# Designing a minibinder against a Sphingomonas DUF1963 protein

The target is a DUF1963 domain-containing protein from an unclassified Sphingomonas, or possibly one domain of it. The site is a sheet with an accessible edge strand, flanked by a helix and several loops.

Target sequence: MLSIRDTPALHRALNTALPPDLRNLLIRRSEQVTGQGDYDFADLAHFIVIEPDDTVPALEREAGVPLTTDPCFEFIERHPGGWLEAVMILSDDGFGLAFFLPDDALDPQLRSLFD

Starting binder, 66 residues: RSVYIRVDFRVVARFFEEVMEELDEEEREEARREVMSVILDFIRNGSDNPWKLLIKLKRIKKKYRR

Here is the predicted structure of the unmutated complex.
Amino acid sequence: MLSIRDTPALHRALNTALPPDLRNLLIRRSEQVTGQGDYDFADLAHFIVIEPDDTVPALEREAGVPLTTDPCFEFIERHPGGWLEAVMILSDDGFGLAFFLPDDALDPQLRSLFD
Amino acid sequence: RSVYIRVDFRVVARFFEEVMEELDEEEREEARREVMSVILDFIRNGSDNPWKLLIKLKRIKKKYRR
């Protein structure tokens, strides 16, 4: 998995060989997180890019919550390049957890958690 | 336009619970109306920006915090 908790982590991720559509999506969404000026990235958002070898326990450890957690809002969008985005706005601190995953390359049990 | 949005109003209520408890009835009704307006605008306009929604909700929470 690729875990982005702050602006330095985002910049490190963007300096790797990312698929172009994923790179563009991460840039656009990160600008939406910080673009209003109210919050630094780390105060508002956690981006997790799910990779084919990732497991549910590992993702839950990184996210700090069960993947079955009931959010205030769930936002799911399909993007170019076969990317699915799932954003969970959590009640505790008003914090957004965003998953980015390949729509068709994951284990079906893992993929079904984002239906 | 493949966007799906789900709202759990019970969990939204939990997000605002601490703030709402400190408000009188008139202020609480006003705050609820503001929260509902923001949520309905997001849904109605088919927005694809969940981060703007989150920021707007946090602004309301900050506005009414005692």
């Amino acid at each position: 998995m690729l875990s982005i908790r702050d602006t330095p982590a985002l910049h490190r991720a963007l300096n790797t060989a990312l698929p172009p559509d994923l790179r563009n999506l991460l840039i656009r969404r990160s600008e939406q997180v910080t673009g209003q000026g109210d919050y630094d990235f780390a105060d508002l958002a956690h981006f997790i890019v799910i990779e084919p070898d990732d497991t549910v326990p590992a993702l839950e450890r990184e996210a700090g919550v069960p993947l079955t957690t009931d959010p205030c809002f769930e936002f799911i969008e399909r993007h170019p390049g076969g990317w699915l985005e799932a954003v969970m706005i959590l009640s505790d601190d008003g914090f957004g957890l965003a998953f980015f995953l390949p729509d068709d390359a994951l284990d079906p049990q893992l993929r079904s958690l984002f239906d | 336009r493949s966007v799906y949005i789900r709202v759990d109003f019970r969990v939204v209520a939990r997000f605002f619970e601490e703030v709402m408890e400190e408000l009188d009835e008139e202020e609480r009704e006003e705050a609820r109306r503001e929260v509902m307006s923001v949520i309905l605008d997001f849904i109605r306009n088919g927005s694809d920006n969940p981060w703007k929604l989150l920021i707007k909700l946090k602004r309301i929470k900050k506005k009414y915090r005692r």

The binder pairs its N-terminal strand with target C72 to R78. Its first two helices lie alongside, and its third crosses the sheet toward target Y39 and L44. All structures here are models, and every effect on binding is predicted from them, not measured. Each mutant is made from, and compared with, the best binder so far, called the parent.

## The strand and first helix

V11E and V12L change first-helix valines that touch target P71 and C72, and C72 and F73, respectively. Predicted binding is greatly reduced, and the mutant cannot be placed reliably. A charge or extra bulk may suit this nonpolar patch poorly.

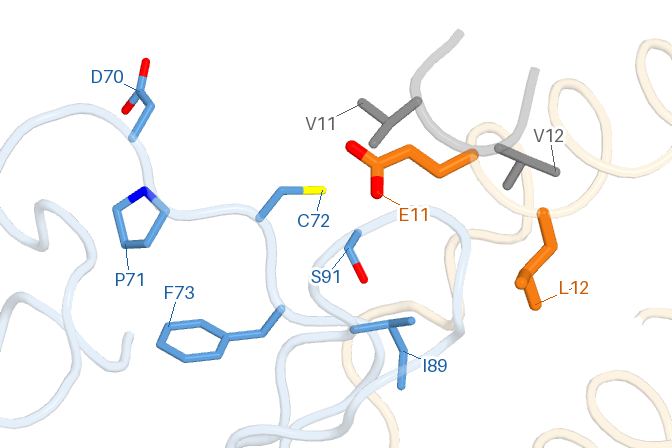
V11E and V12L near target P71, C72 and F73, with old side chains gray, new ones orange and target residues blue. Only one of the repeated predictions is pictured each time, with dashes for its possible hydrogen bonds; the text counts only contacts that most of the models share.

S2N and D8N sit at either end of the strand, where the backbone hydrogen-bonds to target R78 and C72. Predicted binding is improved, and this becomes the parent. Both bonds persist, and binder F15 gains contact with target D93. Removing a negative charge near an acidic surface may help, though the mutations are not separated.

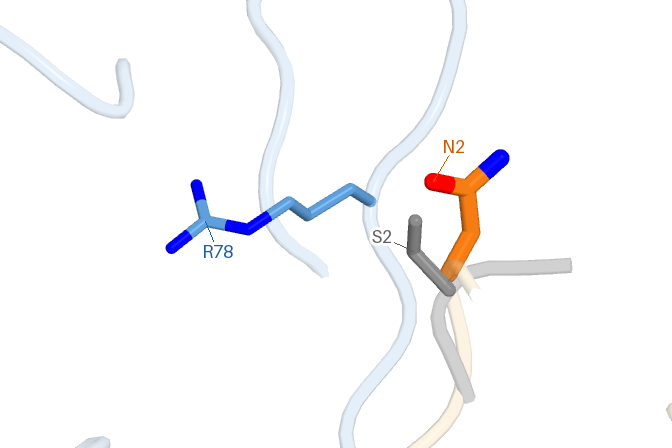
S2N beside target R78.

## The third helix and the sheet face

L53E replaces a leucine resting against target F73, while K61L replaces a lysine with no lasting contact. The mutant is predicted to bind worse. L61 reaches target D93, but E53 lets go of F73, plausibly because a carboxylate is a poor partner for a phenyl ring.

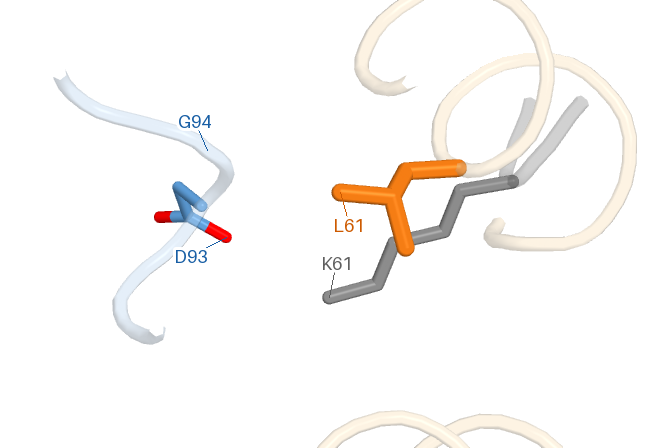
K61L near target D93 and G94.

D48E lengthens a loop residue whose backbone bonds to target R29, and L54E replaces a leucine nestled among target L44, I89 and G94. Predicted binding falls sharply, with no dependable binding mode. Burying a charge in that hydrophobic pocket is the likelier problem.

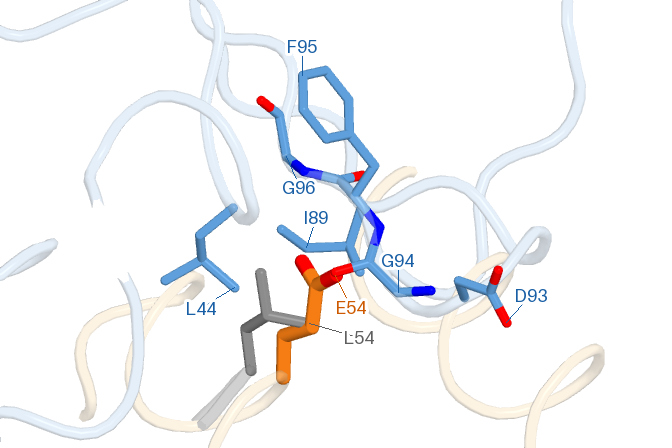
L54E, overlaid on the parent's pose, among target L44, I89 and G94.

N2M alters the residue paired with target R78, and P50N removes the proline that opens the third helix against target F75 and V87. This mutant is predicted to bind much worse, and its position is uncertain. Proline probably both starts the helix and supplies a compact nonpolar surface.

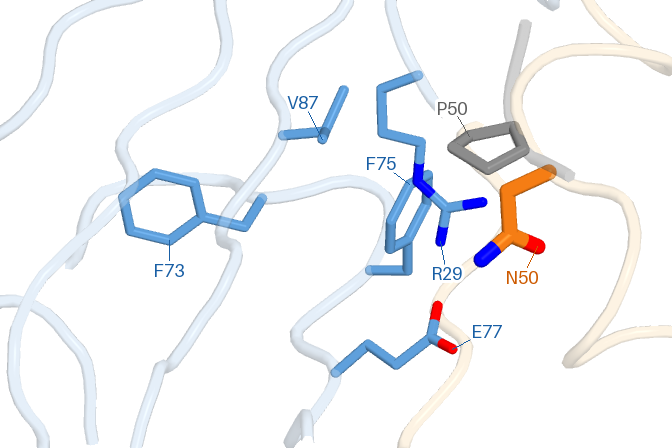
P50N near target F75 and V87.

N49V changes a loop residue touching target Q32, and L57Y enlarges a leucine with no regular contact in this parent. Predicted binding is strongly reduced, and no convincing complex emerges. The contacts explain little, so the binder's own fold may be affected.

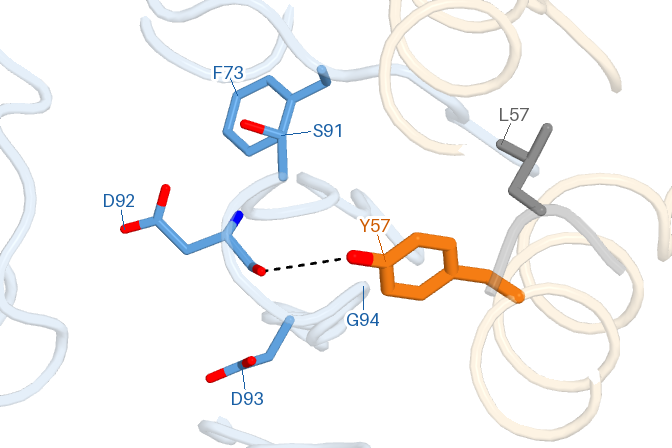
L57Y near target F73 and the S91 to G94 loop.

R6Y removes a salt bridge to target E74, while P50R replaces the proline against target F75 and V87. The mutant is predicted to bind far worse. Y6 keeps the backbone pairing, and R50 forms salt bridges with target E77 and E85 but approaches the positive R29. The new ion pairs apparently cannot make up for what is lost.

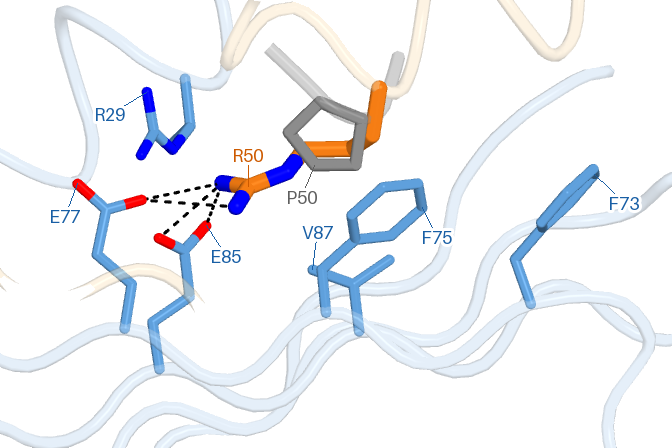
P50R among target R29, F75, E77, E85 and V87.

## Around target C72 and the loop before the third helix

N8W and V12T surround target C72, which N8 hydrogen-bonds through its backbone and V12 touches. Predicted binding drops steeply, without a trustworthy pose. An indole may crowd the turn into the first helix, or threonine may be too polar here.

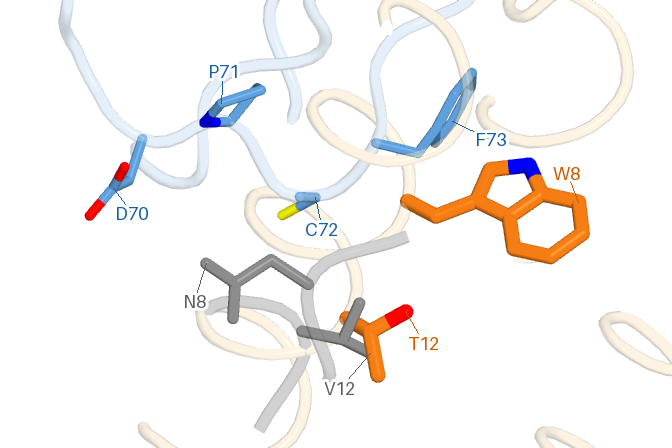
N8W and V12T, overlaid on the parent's pose, near target D70 to F73.

V12F enlarges that same valine by target C72, and D48W replaces the aspartate bonded through its backbone to target R29. Predicted binding is reduced. F12 now reaches target F73 too, while W48 trades the R29 bond for contact with F75. Added aromatic surface seems insufficient, perhaps because the loop shifts.

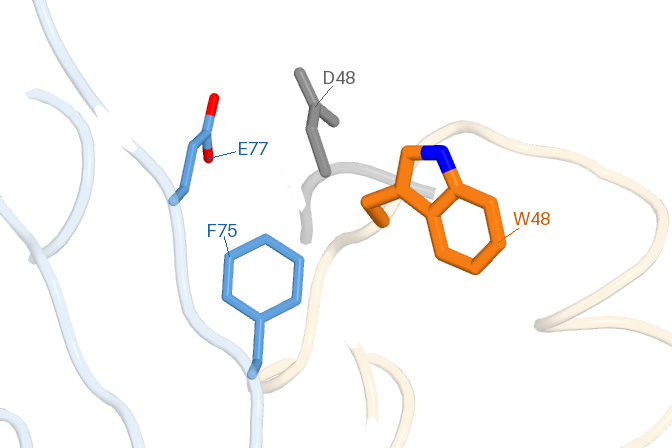
D48W near target F75 and E77.

F15Y adds a hydroxyl to a ring lying against target C72, S91, D93 and G94, and N49R replaces the asparagine beside target Q32. The pair is predicted to bind worse. R49 still meets Q32, but Y15 retains only S91 and G94, and several third-helix contacts loosen. The hydroxyl may not fit, although the arginine could equally be responsible.

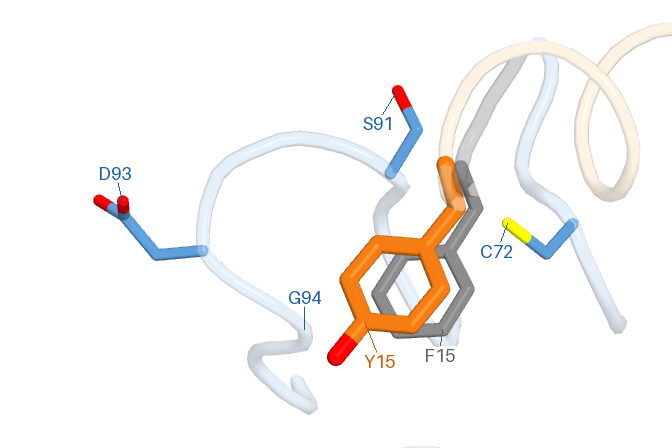
F15Y near target C72, S91, D93 and G94.

## The third helix and its neighboring strand

I5V shortens a strand residue that only grazes target E74 and F75, and I55T replaces an isoleucine against target Q36, D38, Y39 and L44. Predicted binding is reduced. V5 remains peripheral, while T55 hydrogen-bonds to Q36 and loses D38. That bond may not repay the smaller hydrophobic surface at both positions.

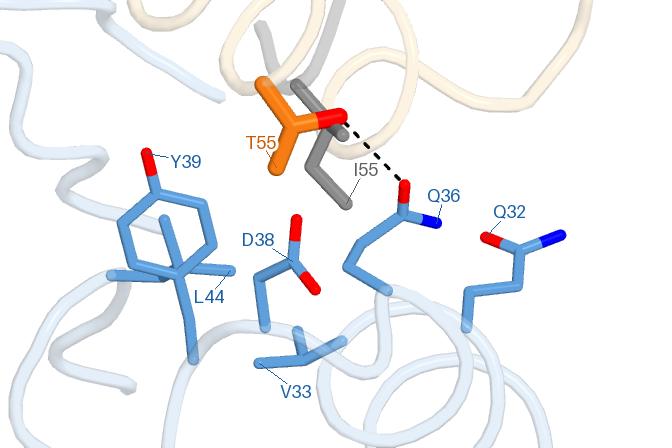
I55T among target Q36, D38, Y39 and L44.

L53K and L54W change the leucine on target F73 and its neighbor in the target's L44, I89 and G94 pocket. The mutant is predicted to bind much worse. K53 leaves F73 for a salt bridge with target E74, and W54 loses L44. Binder P50 and W51 also shed contacts, suggesting that the helix sits less snugly.

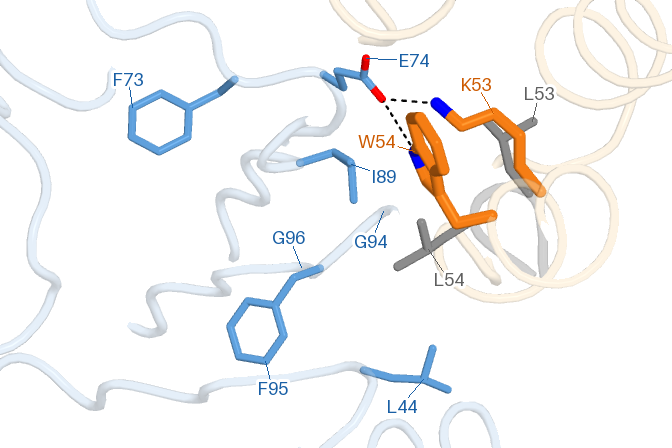
L54W and L53K near target L44, F73, E74, I89 and G94.

I5A trims the isoleucine skimming target E74 and F75, while R59Q removes a salt bridge to target D38. Predicted binding is greatly reduced. A5 touches target F73, and Q59 finds no regular partner. The loss could reflect the missing ion pair or a cavity beneath the strand.

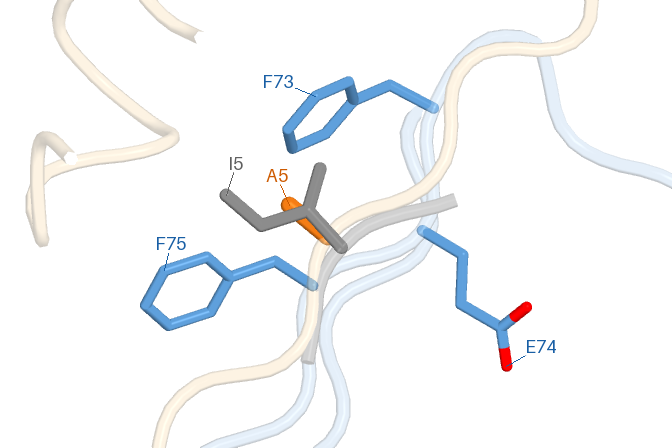
I5A near target F73, E74 and F75.

K58N replaces a lysine that lies along target Y39, L44 and G94 and bonds to the D93 backbone; R59S again removes the bridge to target D38. Predicted binding is essentially unchanged, and the parent stays. N58 bonds to the target G94 backbone, while S59 makes no lasting contact. The bridge thus looks dispensable, which points toward I5A in the previous mutant.

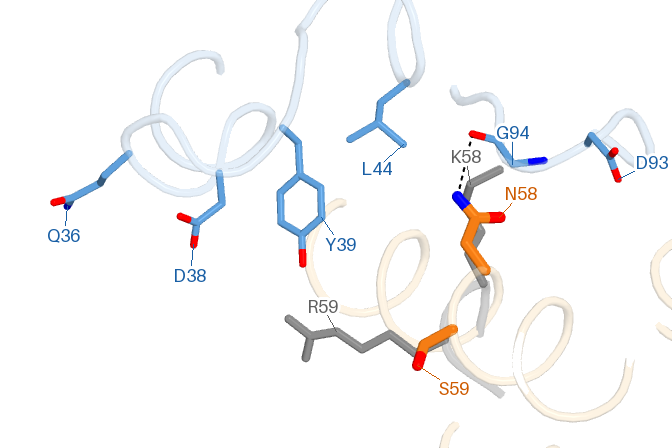
K58N and R59S near target D38, Y39, D93 and G94.

## The central sheet, target F73 to F75

R6F replaces the arginine paired with target E74, and L57A shrinks a leucine with no persistent target contact. Predicted binding is far weaker, and the complex is poorly defined. Both aromatic replacements of R6 accompany large losses, suggesting that its charge matters, though L57 may also support the fold.

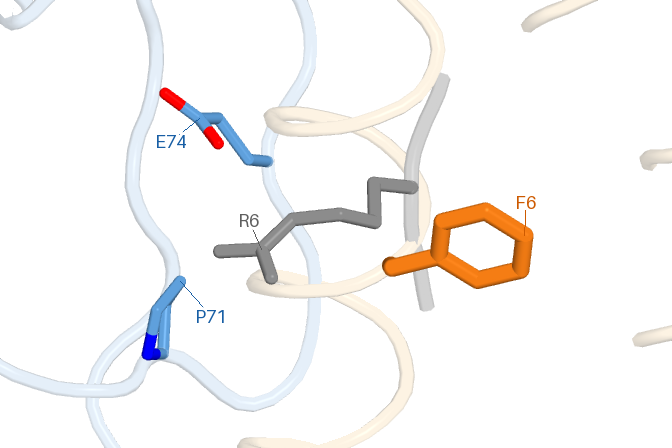
R6F, overlaid on the parent's pose, near target P71 and E74.

F42Y in the second helix and P50A both change residues against target F75, with the proline also touching V87. The mutant is predicted to bind far worse. A50 keeps both contacts, but Y42 scarcely reaches F75, and binder W51 and I55 lose contacts around the target helix. Proline's rigidity may matter, or the hydroxyl may disrupt packing.

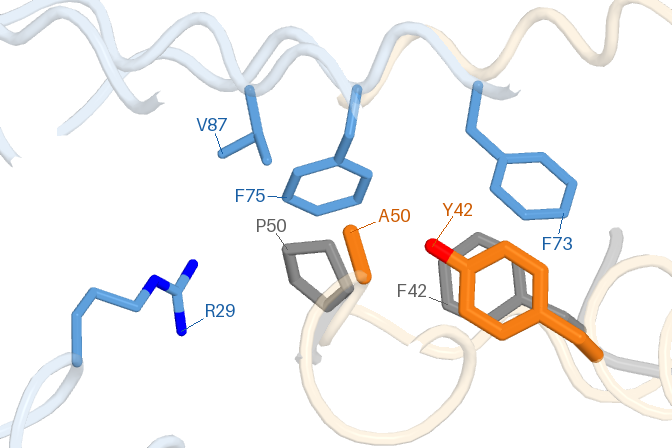
P50A and F42Y near target F73, F75 and V87.

P50F enlarges the proline on target F75 and V87, and L54Q makes the leucine among target L44, I89 and G94 polar. Predicted binding is sharply reduced. F50 spreads onto target F73, M88 and I89, and Q54 bonds to the L44 and G94 backbones, but the preceding binder loop loses target R29 and Q32. Displacement of that loop or burial of the amide may outweigh the gains.

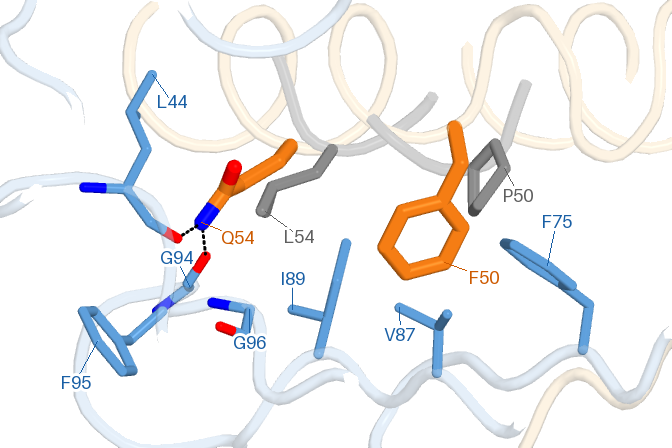
L54Q and P50F among target L44, F75, V87, I89 and G94.

## The edge strand and its ends

N2S restores the original serine opposite target R78, and V11T adds a hydroxyl against target P71 and C72. Predicted binding is about the same, so the parent is retained. S2 loses the backbone bond, while T11 keeps both contacts. Position 2 seems permissive, and threonine probably works because it preserves valine's shape without adding charge.

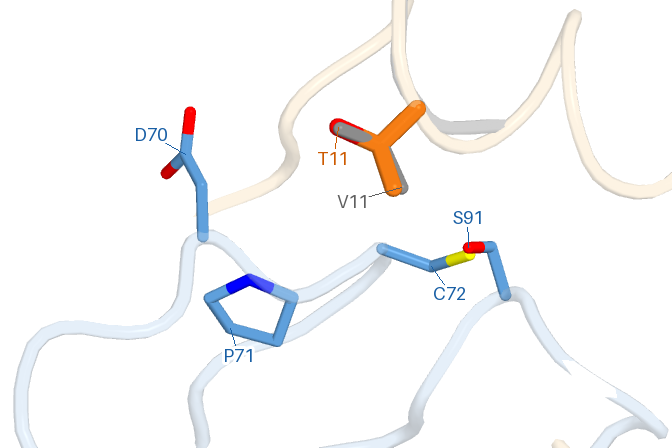
V11T near target P71 and C72.

Y4R replaces a tyrosine that pairs with and leans against target I76, and I5Y enlarges the isoleucine brushing target E74 and F75. Predicted binding is improved, and both mutations are kept. R4 preserves the I76 contacts and bonds to the backbone of target D115. Y5 settles against target F73 and F75, while binder I39 and I43 gain contact with F73. Better filling of this aromatic patch would fit the losses seen with I5V and I5A, but R4 may contribute too.

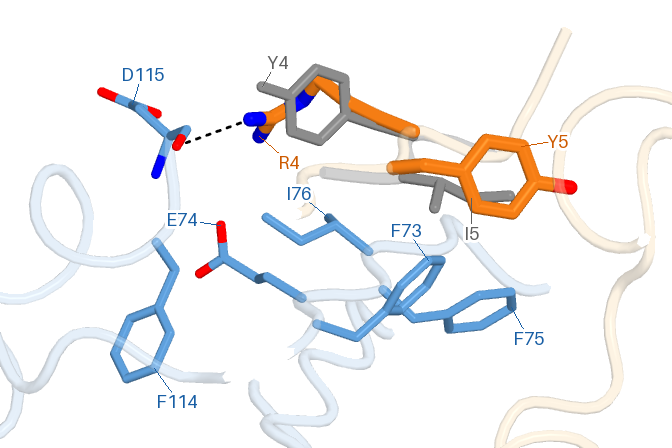
Y4R and I5Y near target F73, F75, I76 and D115.

## What the target wants

The best design carries S2N, Y4R, I5Y and D8N. It is predicted to bind better than the starting binder, with a confidently modelled interface.

Final sequence: RNVRYRVNFRVVARFFEEVMEELDEEEREEARREVMSVILDFIRNGSDNPWKLLIKLKRIKKKYRR

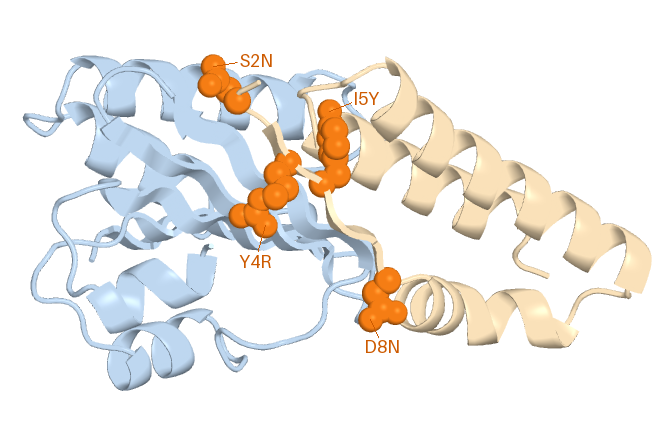
The final complex, with the target pale blue, the binder pale orange and side chains differing from the start as orange spheres.

The predictions favor a strand paired along target C72 to R78, with an aromatic residue at binder position 5 against target F73 and F75. They favor arginines at 4 and 6 toward target D115 and E74, and a neutral residue at 8. Since mutations always came in pairs, these individual preferences are inferences.

On the sheet face, the models favor binder P50 against target F75 and V87, L53 against F73, and L54 between L44 and I89. Binder W51 is deeply engaged with target V33, F47 and their neighbors, but was never varied. Small branched residues at 11 and 12, phenylalanines at 15 and 42, and isoleucine at 55 appear suitable, while 2, 58 and 59 allow some variation.

The changes to avoid, by these predictions, are replacing P50, shrinking position 5, losing R6, and putting charge or polarity at 53 or 54. Disturbing L57 or the loop at 48 and 49 also looks risky. Extra hydrogen bonds and salt bridges do not appear to compensate for poorer hydrophobic fit.